The target is a helix-turn-helix transcriptional regulator from Pseudonocardiaceae: MDPQGVMEDDRVRALLRALVRRVHELGPSGGVPLLDTEELGVRCLLLPMNPEPVDVLSPREREIARMVGLGHTNKMIAAVLEISLYTVSTHLRRIFAKLDVSTRAAMVAVLSDNHGLPKSG

The starting nanobody, numbered sequentially rather than by an antibody scheme, is: EVQLQESGGGLVQAGGSLRLSCAASGSLKGALYTGWYRQAPGKQREVVAVILKDGGTFYVDSVKGRFTISRDNAKNTVYLQMNSLKPEDTAVYYCNVVLRGYFYKWEWGKGTLVTVSS

Nothing here was measured at the bench; every structure and outcome is a computed prediction.

Is F58W/Y102N/F103W a good idea or a bad one for binding? A bad one: predicted affinity falls sharply. In the starting design, our template, Phe58 rests against the target's Lys75, Met76 and Ala79, while Tyr102 and Phe103 both meet target Pro59. The variant has no reliable pose, so there are no new contacts to show which edit is responsible.

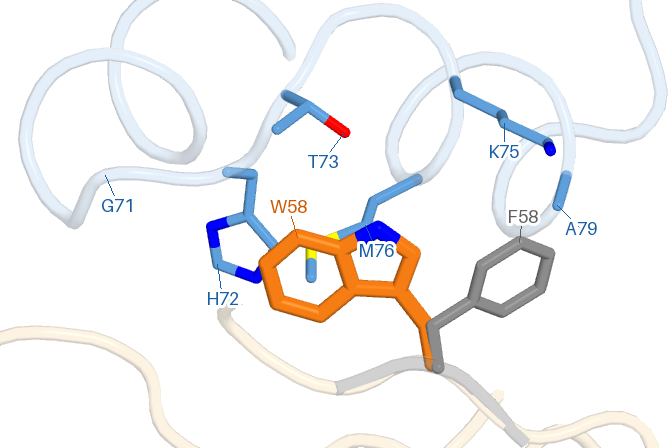
F58W, overlaid on the earlier pose near target Lys75, Met76 and Ala79, with the old side chain gray, the new one orange and target residues blue. The close-ups each come from a single predicted structure, whose polar contacts are dashed; the discussion ignores those that don't recur across predictions.

Is the binder improved by Y33D/F58L? It appears not; modelled binding is far worse. The template's Tyr33 covers target Val80, and its Phe58 covers Met76 and Ala79. The variant cannot be placed with confidence. An acid beside a nonpolar valine could be costly, as could losing the ring at 58, but this trial cannot separate the two.

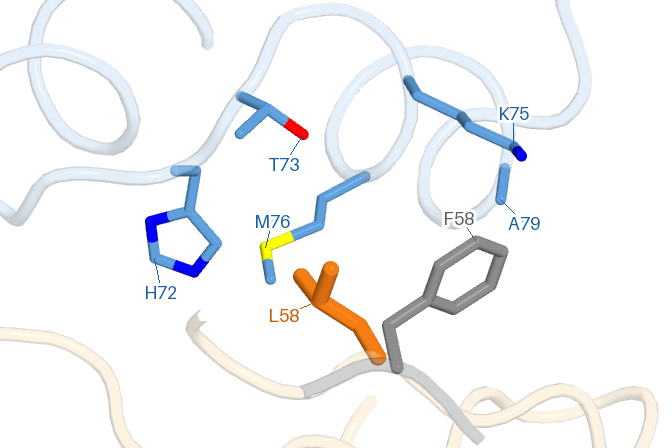
F58L, overlaid on the earlier pose near target Lys75, Met76 and Ala79.

Does Y33M/L52I tend to improve binding or spoil it? It is predicted to improve it, and the variant becomes the template. In CDR1, Met33 keeps the tyrosine's contact with target Val80 and also reaches His72. In CDR2, Ile52 lies against target Ala79 and Val80, as leucine did. Both side chains suit this largely nonpolar patch and may fit it more snugly, though either could account for the gain.

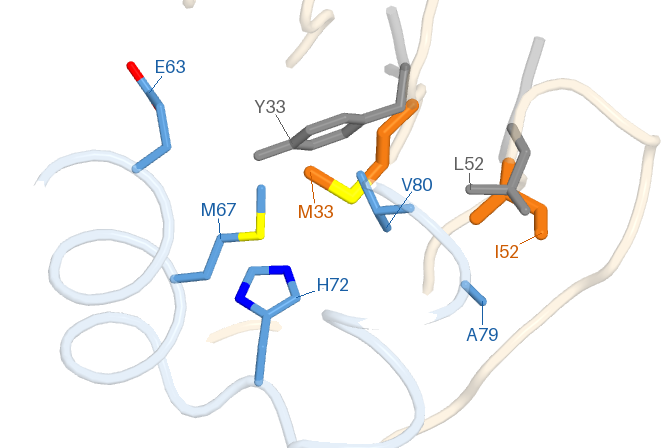
Y33M and L52I with target His72, Ala79 and Val80.

Would you keep the I52D/F103R/Y104H variant or drop it? Drop it; predicted binding suffers badly. Asp52 only grazes target Ala79 and leaves Val80. Arg103 and His104 likewise just brush Pro59, Glu63 and Leu81, where the aromatic rings sat firmly. Trading three hydrophobic surfaces for polar ones probably costs more than the few contacts gained elsewhere repay.

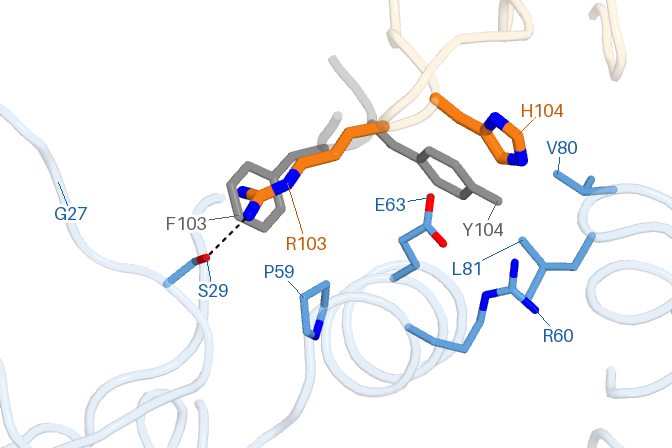
Y104H and F103R near target Pro59, Glu63 and Leu81.

Does K53R/Y104L leave binding unchanged? No, computed binding goes up, and this becomes the template. Lys53 hardly reached target Glu82, whereas Arg53 forms a salt bridge with it, perhaps thanks to arginine's longer reach and broad charged tip. In CDR3, Leu104 gives up the tyrosine's contact with target Leu81 but stays against Glu63 and adds a hydrogen bond to it through the binder's backbone. Either edit may contribute.

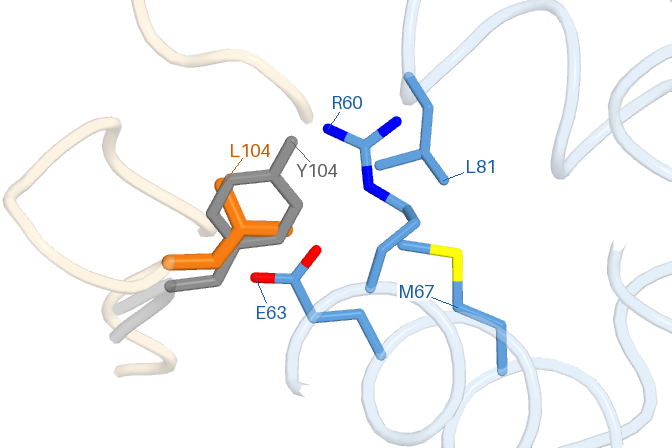
Y104L near target Glu63, Met67 and Leu81.

What about R100M/G101R: good idea or bad? Neither, really. Predicted binding holds about steady, and the template stays. Met100 loses the salt bridge that Arg100 made with target Glu82, and position 101 has no lasting contact before or after. That bridge seems dispensable here, possibly because the binder's Arg53 already serves the same glutamate.

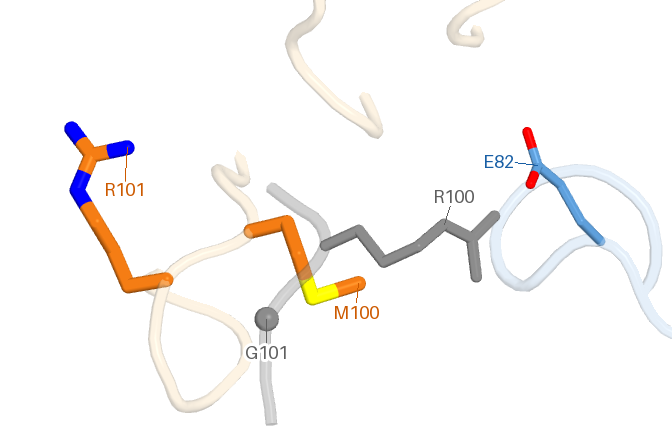
R100M and G101R with target Glu82.

Does M33V/R53Y/L104R make a better binder? Apparently not; it is predicted to bind far more weakly. Val33 keeps target Val80 but loses His72. Tyr53 hydrogen-bonds to Glu82 and rests against it, without the charge pairing. Arg104 might look a natural partner for target Glu63, yet it makes no sustained contact, and the backbone hydrogen bond disappears. An opposite charge nearby does not guarantee a salt bridge.

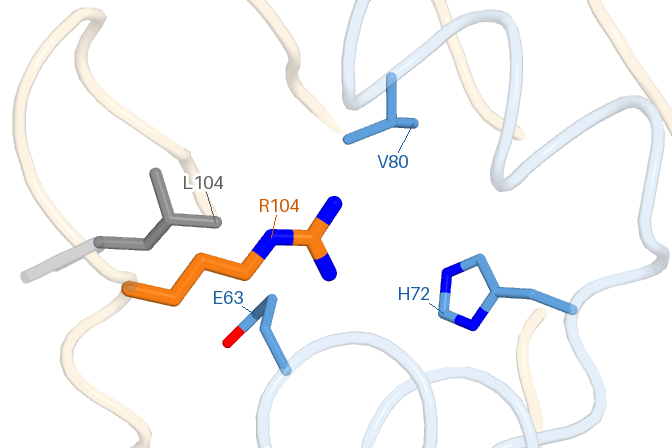
L104R near target Glu63, with the old binder overlaid on the new pose.

Would V50K/R100Y/F103Y help binding or harm it? It is expected to harm it severely. In the template, Val50 skims target His72, Arg100 pairs with Glu82 and Phe103 meets Pro59. No trustworthy pose emerges for the variant. Since the Arg100 bridge was expendable earlier, a charged lysine in place of the small Val50 is a reasonable suspect, though an unproven one.

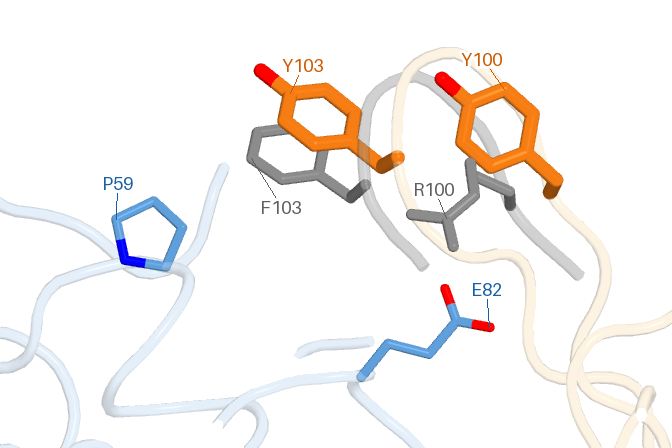
F103Y and R100Y, overlaid on the earlier pose near target Pro59 and Glu82.

Should we keep I52Q/Y59R or drop it? Drop it; modelled binding weakens. Gln52 holds target Ala79 but lets go of Val80, and the binder's Phe58 slips off Ala79. Arg59 loses the tyrosine's faint touch on target Met76. A polar amide is probably a poorer cover than isoleucine for this small hydrophobic patch.

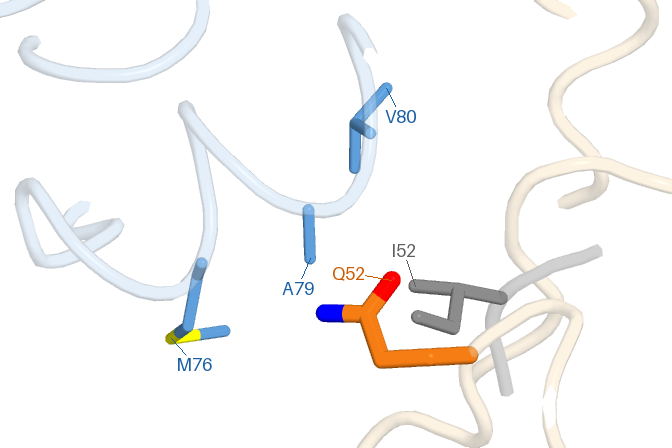
I52Q near target Met76, Ala79 and Val80.

Is binding unaffected by I52L/F58Q? No, it is predicted to go down. Leu52 now meets only target Ala79, missing Val80, and Gln58 retains only Met76 of the phenylalanine's three partners. Leucine reached Val80 in the starting design, so the glutamine may be the larger problem, offering too little nonpolar surface to span Lys75, Met76 and Ala79.

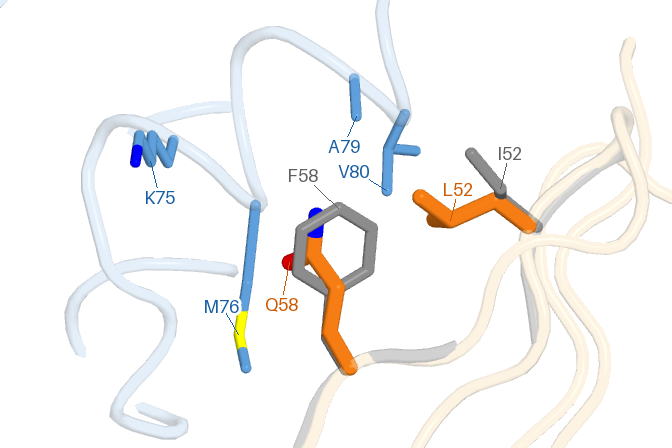
F58Q and I52L near target Lys75, Met76, Ala79 and Val80, with the old binder overlaid on the new pose.

Is R53Q/Y59I/W106L a good move? No, predicted affinity drops steeply. Gln53 loses the bridge to target Glu82, and Ile59 no longer brushes Met76. In CDR3, Trp106 spanned target Arg66, Met67 and Leu70, but the smaller leucine misses Met67. The binder also shifts, breaking the backbone-to-backbone hydrogen bond between its framework Val47 and target Leu70. The tryptophan may help hold that alignment.

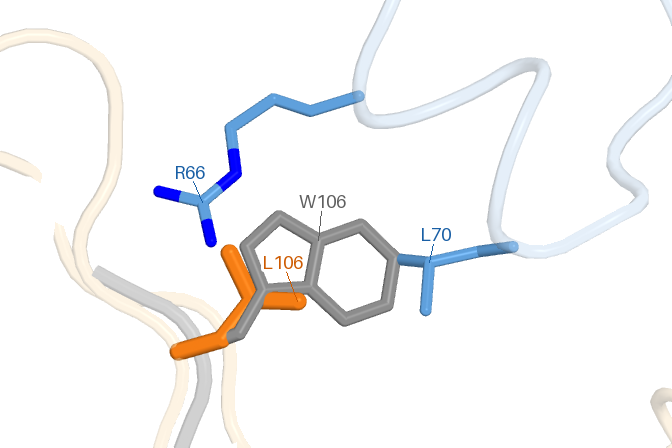
W106L near target Arg66 and Leu70, with the old binder overlaid on the new pose.

Is the binder any better with M33E/V50Y/I52L? It appears not; computed binding is much worse, with no dependable pose. The template's three residues face target His72, Ala79 and Val80. An acid at 33 has now appeared in two variants that could not be placed, which suggests the Val80 surface disfavors it, although the bulky Tyr50 could equally be at fault.

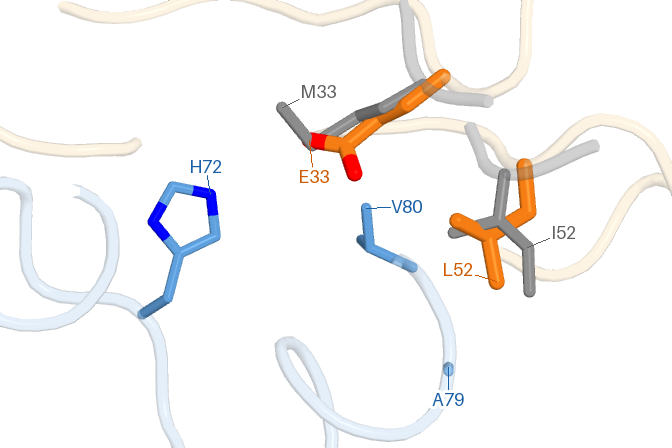
M33E and I52L, overlaid on the earlier pose near target His72, Ala79 and Val80.

Which way does I52K/R53K/W106L push binding? Sharply down, in the prediction. Lys52 keeps target Ala79 and Val80 and even hydrogen-bonds to the Ala79 backbone, but Lys53 fails to hold Glu82, which the binder's own acidic Asp54 now approaches. Leu106 again misses target Met67, and the pose again shifts, breaking the Val47 backbone bond. The repeat points toward W106L, though both variants also remove Arg53.

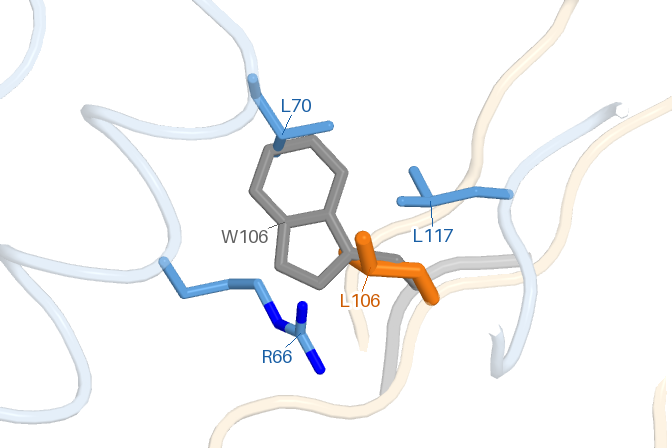
W106L near target Arg66, Leu70 and Leu117, with the old binder overlaid on the new pose.

Is V50Y/R100F one to keep? No, predicted binding suffers greatly. Where valine only skimmed target His72, Tyr50 presses against His72, Met76 and Val80 and hydrogen-bonds to the Met76 backbone. Meanwhile, Phe100 loses the bridge to Glu82, and the binder's Phe58 loses Lys75. The contacts do not readily explain so large a drop; the tyrosine may crowd a space better suited to valine.

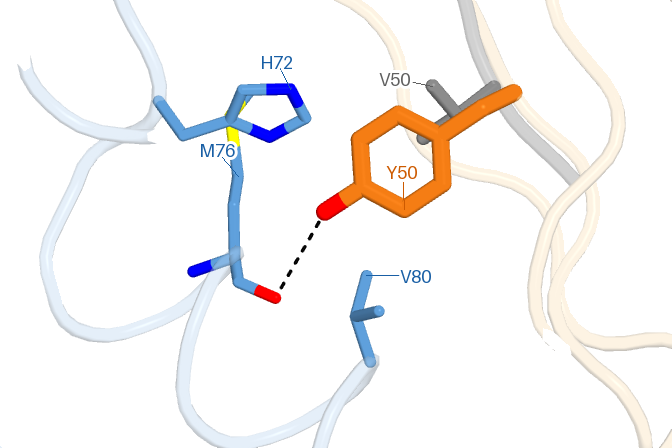
V50Y with target His72, Met76 and Val80.

Does L32A/R53Q/W106R leave binding as it was? No, modelled binding falls a long way, and the pose becomes uncertain. Leu32 only grazed target Val80, so the likelier causes are removing the Arg53 bridge to Glu82 and replacing Trp106. An arginine at 106 would bring positive charge toward target Arg66 and offer a poor match for Met67 and Leu70.

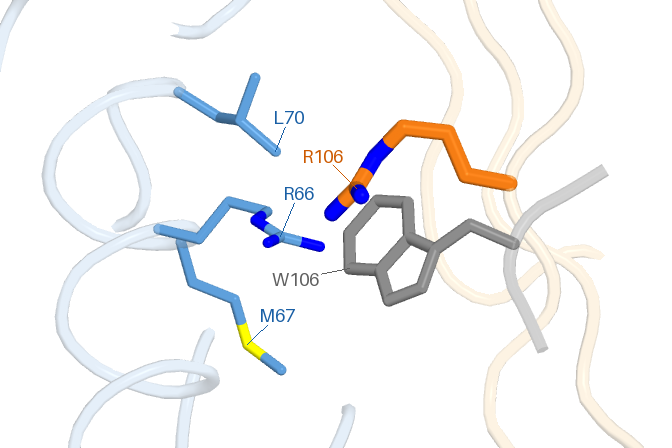
W106R near target Arg66, Met67 and Leu70.

Good idea or bad: R53Q/L104V? Bad; predicted binding drops. Neutral Gln53 scarcely reaches target Glu82. Val104 still lies against Glu63 but lacks the backbone hydrogen bond, and neighboring Phe103 leaves target Pro59. Both polar links gained with K53R/Y104L are gone, which plausibly explains the decline.

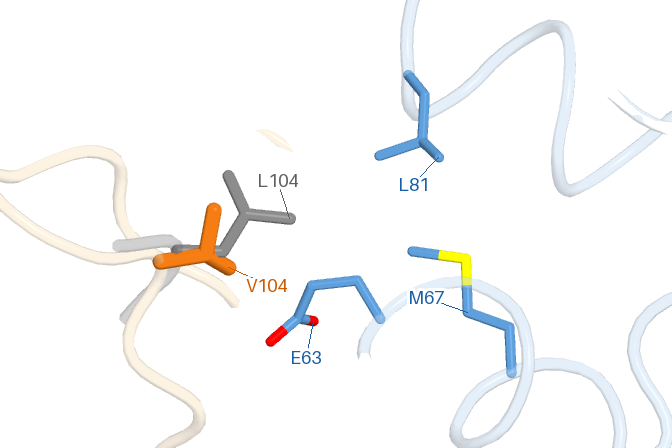
L104V near target Glu63, Met67 and Leu81.

Does R53Q/W106Y improve the binder? It seems not; binding is expected to worsen. Gln53 makes no lasting contact, and the binder's Arg100 also loses its bridge, leaving target Glu82 without either partner. Tyr106 keeps Arg66 and Leu70 but, like leucine, misses Met67. A single ring seems unable to cover what tryptophan does, though its cost cannot be separated from that of R53Q.

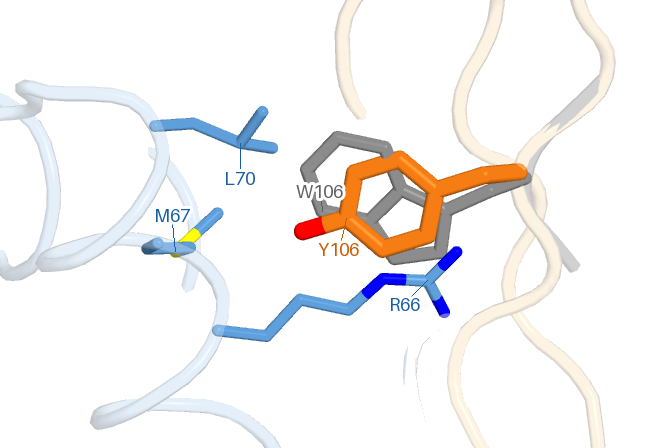
W106Y near target Arg66, Met67 and Leu70, with the old binder overlaid on the new pose.

Does M33S/L99W/F103G tend to strengthen binding or weaken it? It is predicted to strengthen it, and this variant becomes the template. Ser33 keeps target Val80 but loses His72, Trp99 makes no more sustained contact than leucine did, and Gly103 leaves Pro59 and just brushes Glu63. The edited residues explain little, but their neighbors change: Leu104 gains target Leu81, and Arg100 hydrogen-bonds to the Leu81 backbone, although it also nears the like-charged Arg60. CDR3 may be settling into a better position.

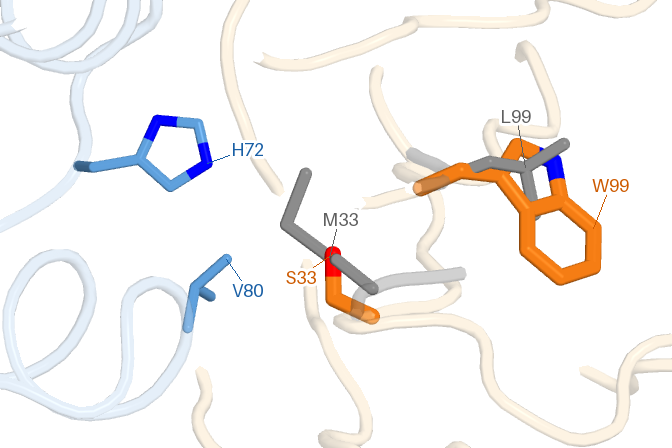
M33S and L99W with target His72 and Val80.

Would you keep F58M/G103Y or drop it? Either way; computed binding hardly shifts, so the template stands. Met58 covers target Lys75, Met76 and Ala79 just as phenylalanine did, suggesting that a long nonpolar chain can stand in for the ring. Tyr103 regains target Pro59 while Arg100 loses its bond to the Leu81 backbone, and these changes may offset each other.

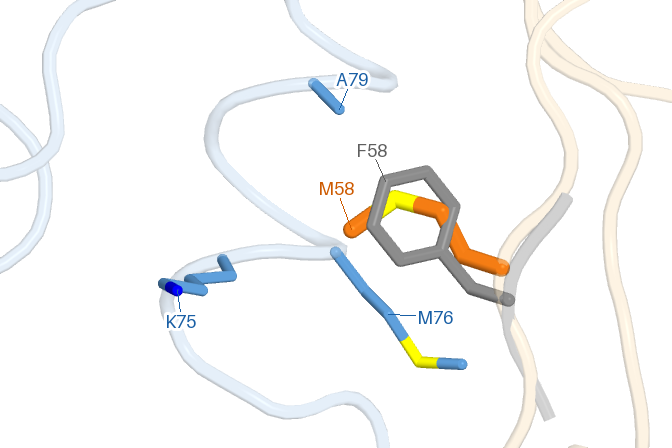
F58M with target Lys75, Met76 and Ala79.

The best design carries M33S/L99W/F103G on top of the retained I52 and K53R/Y104L. It has a confidently modelled interface and is predicted to bind far better than the start: EVQLQESGGGLVQAGGSLRLSCAASGSLKGALSTGWYRQAPGKQREVVAVIIRDGGTFYVDSVKGRFTISRDNAKNTVYLQMNSLKPEDTAVYYCNVVWRGYGLKWEWGKGTLVTVSS

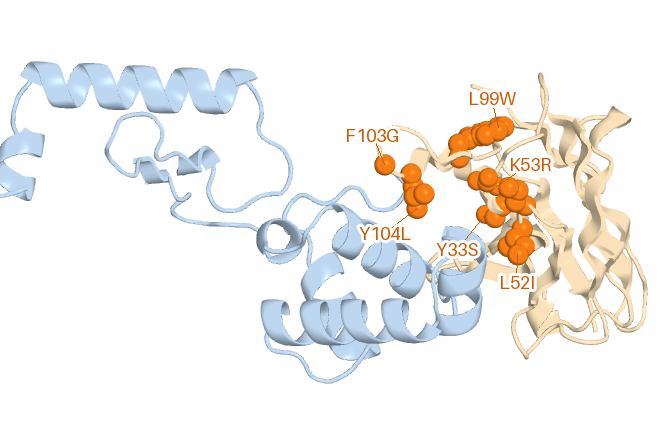
The whole final complex, with the target pale blue, the binder pale orange and side chains that differ from the start as orange spheres.

For this target, the predictions favor hydrophobic cover of its helices, with a few well-placed polar links. Target Leu70 and His72 are held by the binder's framework: Tyr37 meets both, Arg45 and Trp108 meet Leu70, and Val47 bonds to its backbone. These residues were never edited, so their importance is inferred from the pose. Alongside them, tryptophan at 106 is the only residue tried there that spans target Arg66, Met67 and Leu70.

The target patch from Lys75 to Val80 favors isoleucine at binder position 52, phenylalanine or methionine at 58, a small valine at 50 and an uncharged residue such as serine or methionine at 33. Target Glu82 favors arginine at 53, while the second bridge from Arg100 seems optional. Leucine at 104 suits target Glu63 and Leu81, and position 103 needs no large side chain.

The predictions discourage acids facing Val80, polar residues at 52, 58 or 104, larger residues at 50, and replacing Arg53 or Trp106. All these edits were tried in combination, so the recurring patterns deserve more trust than the verdict on any single residue.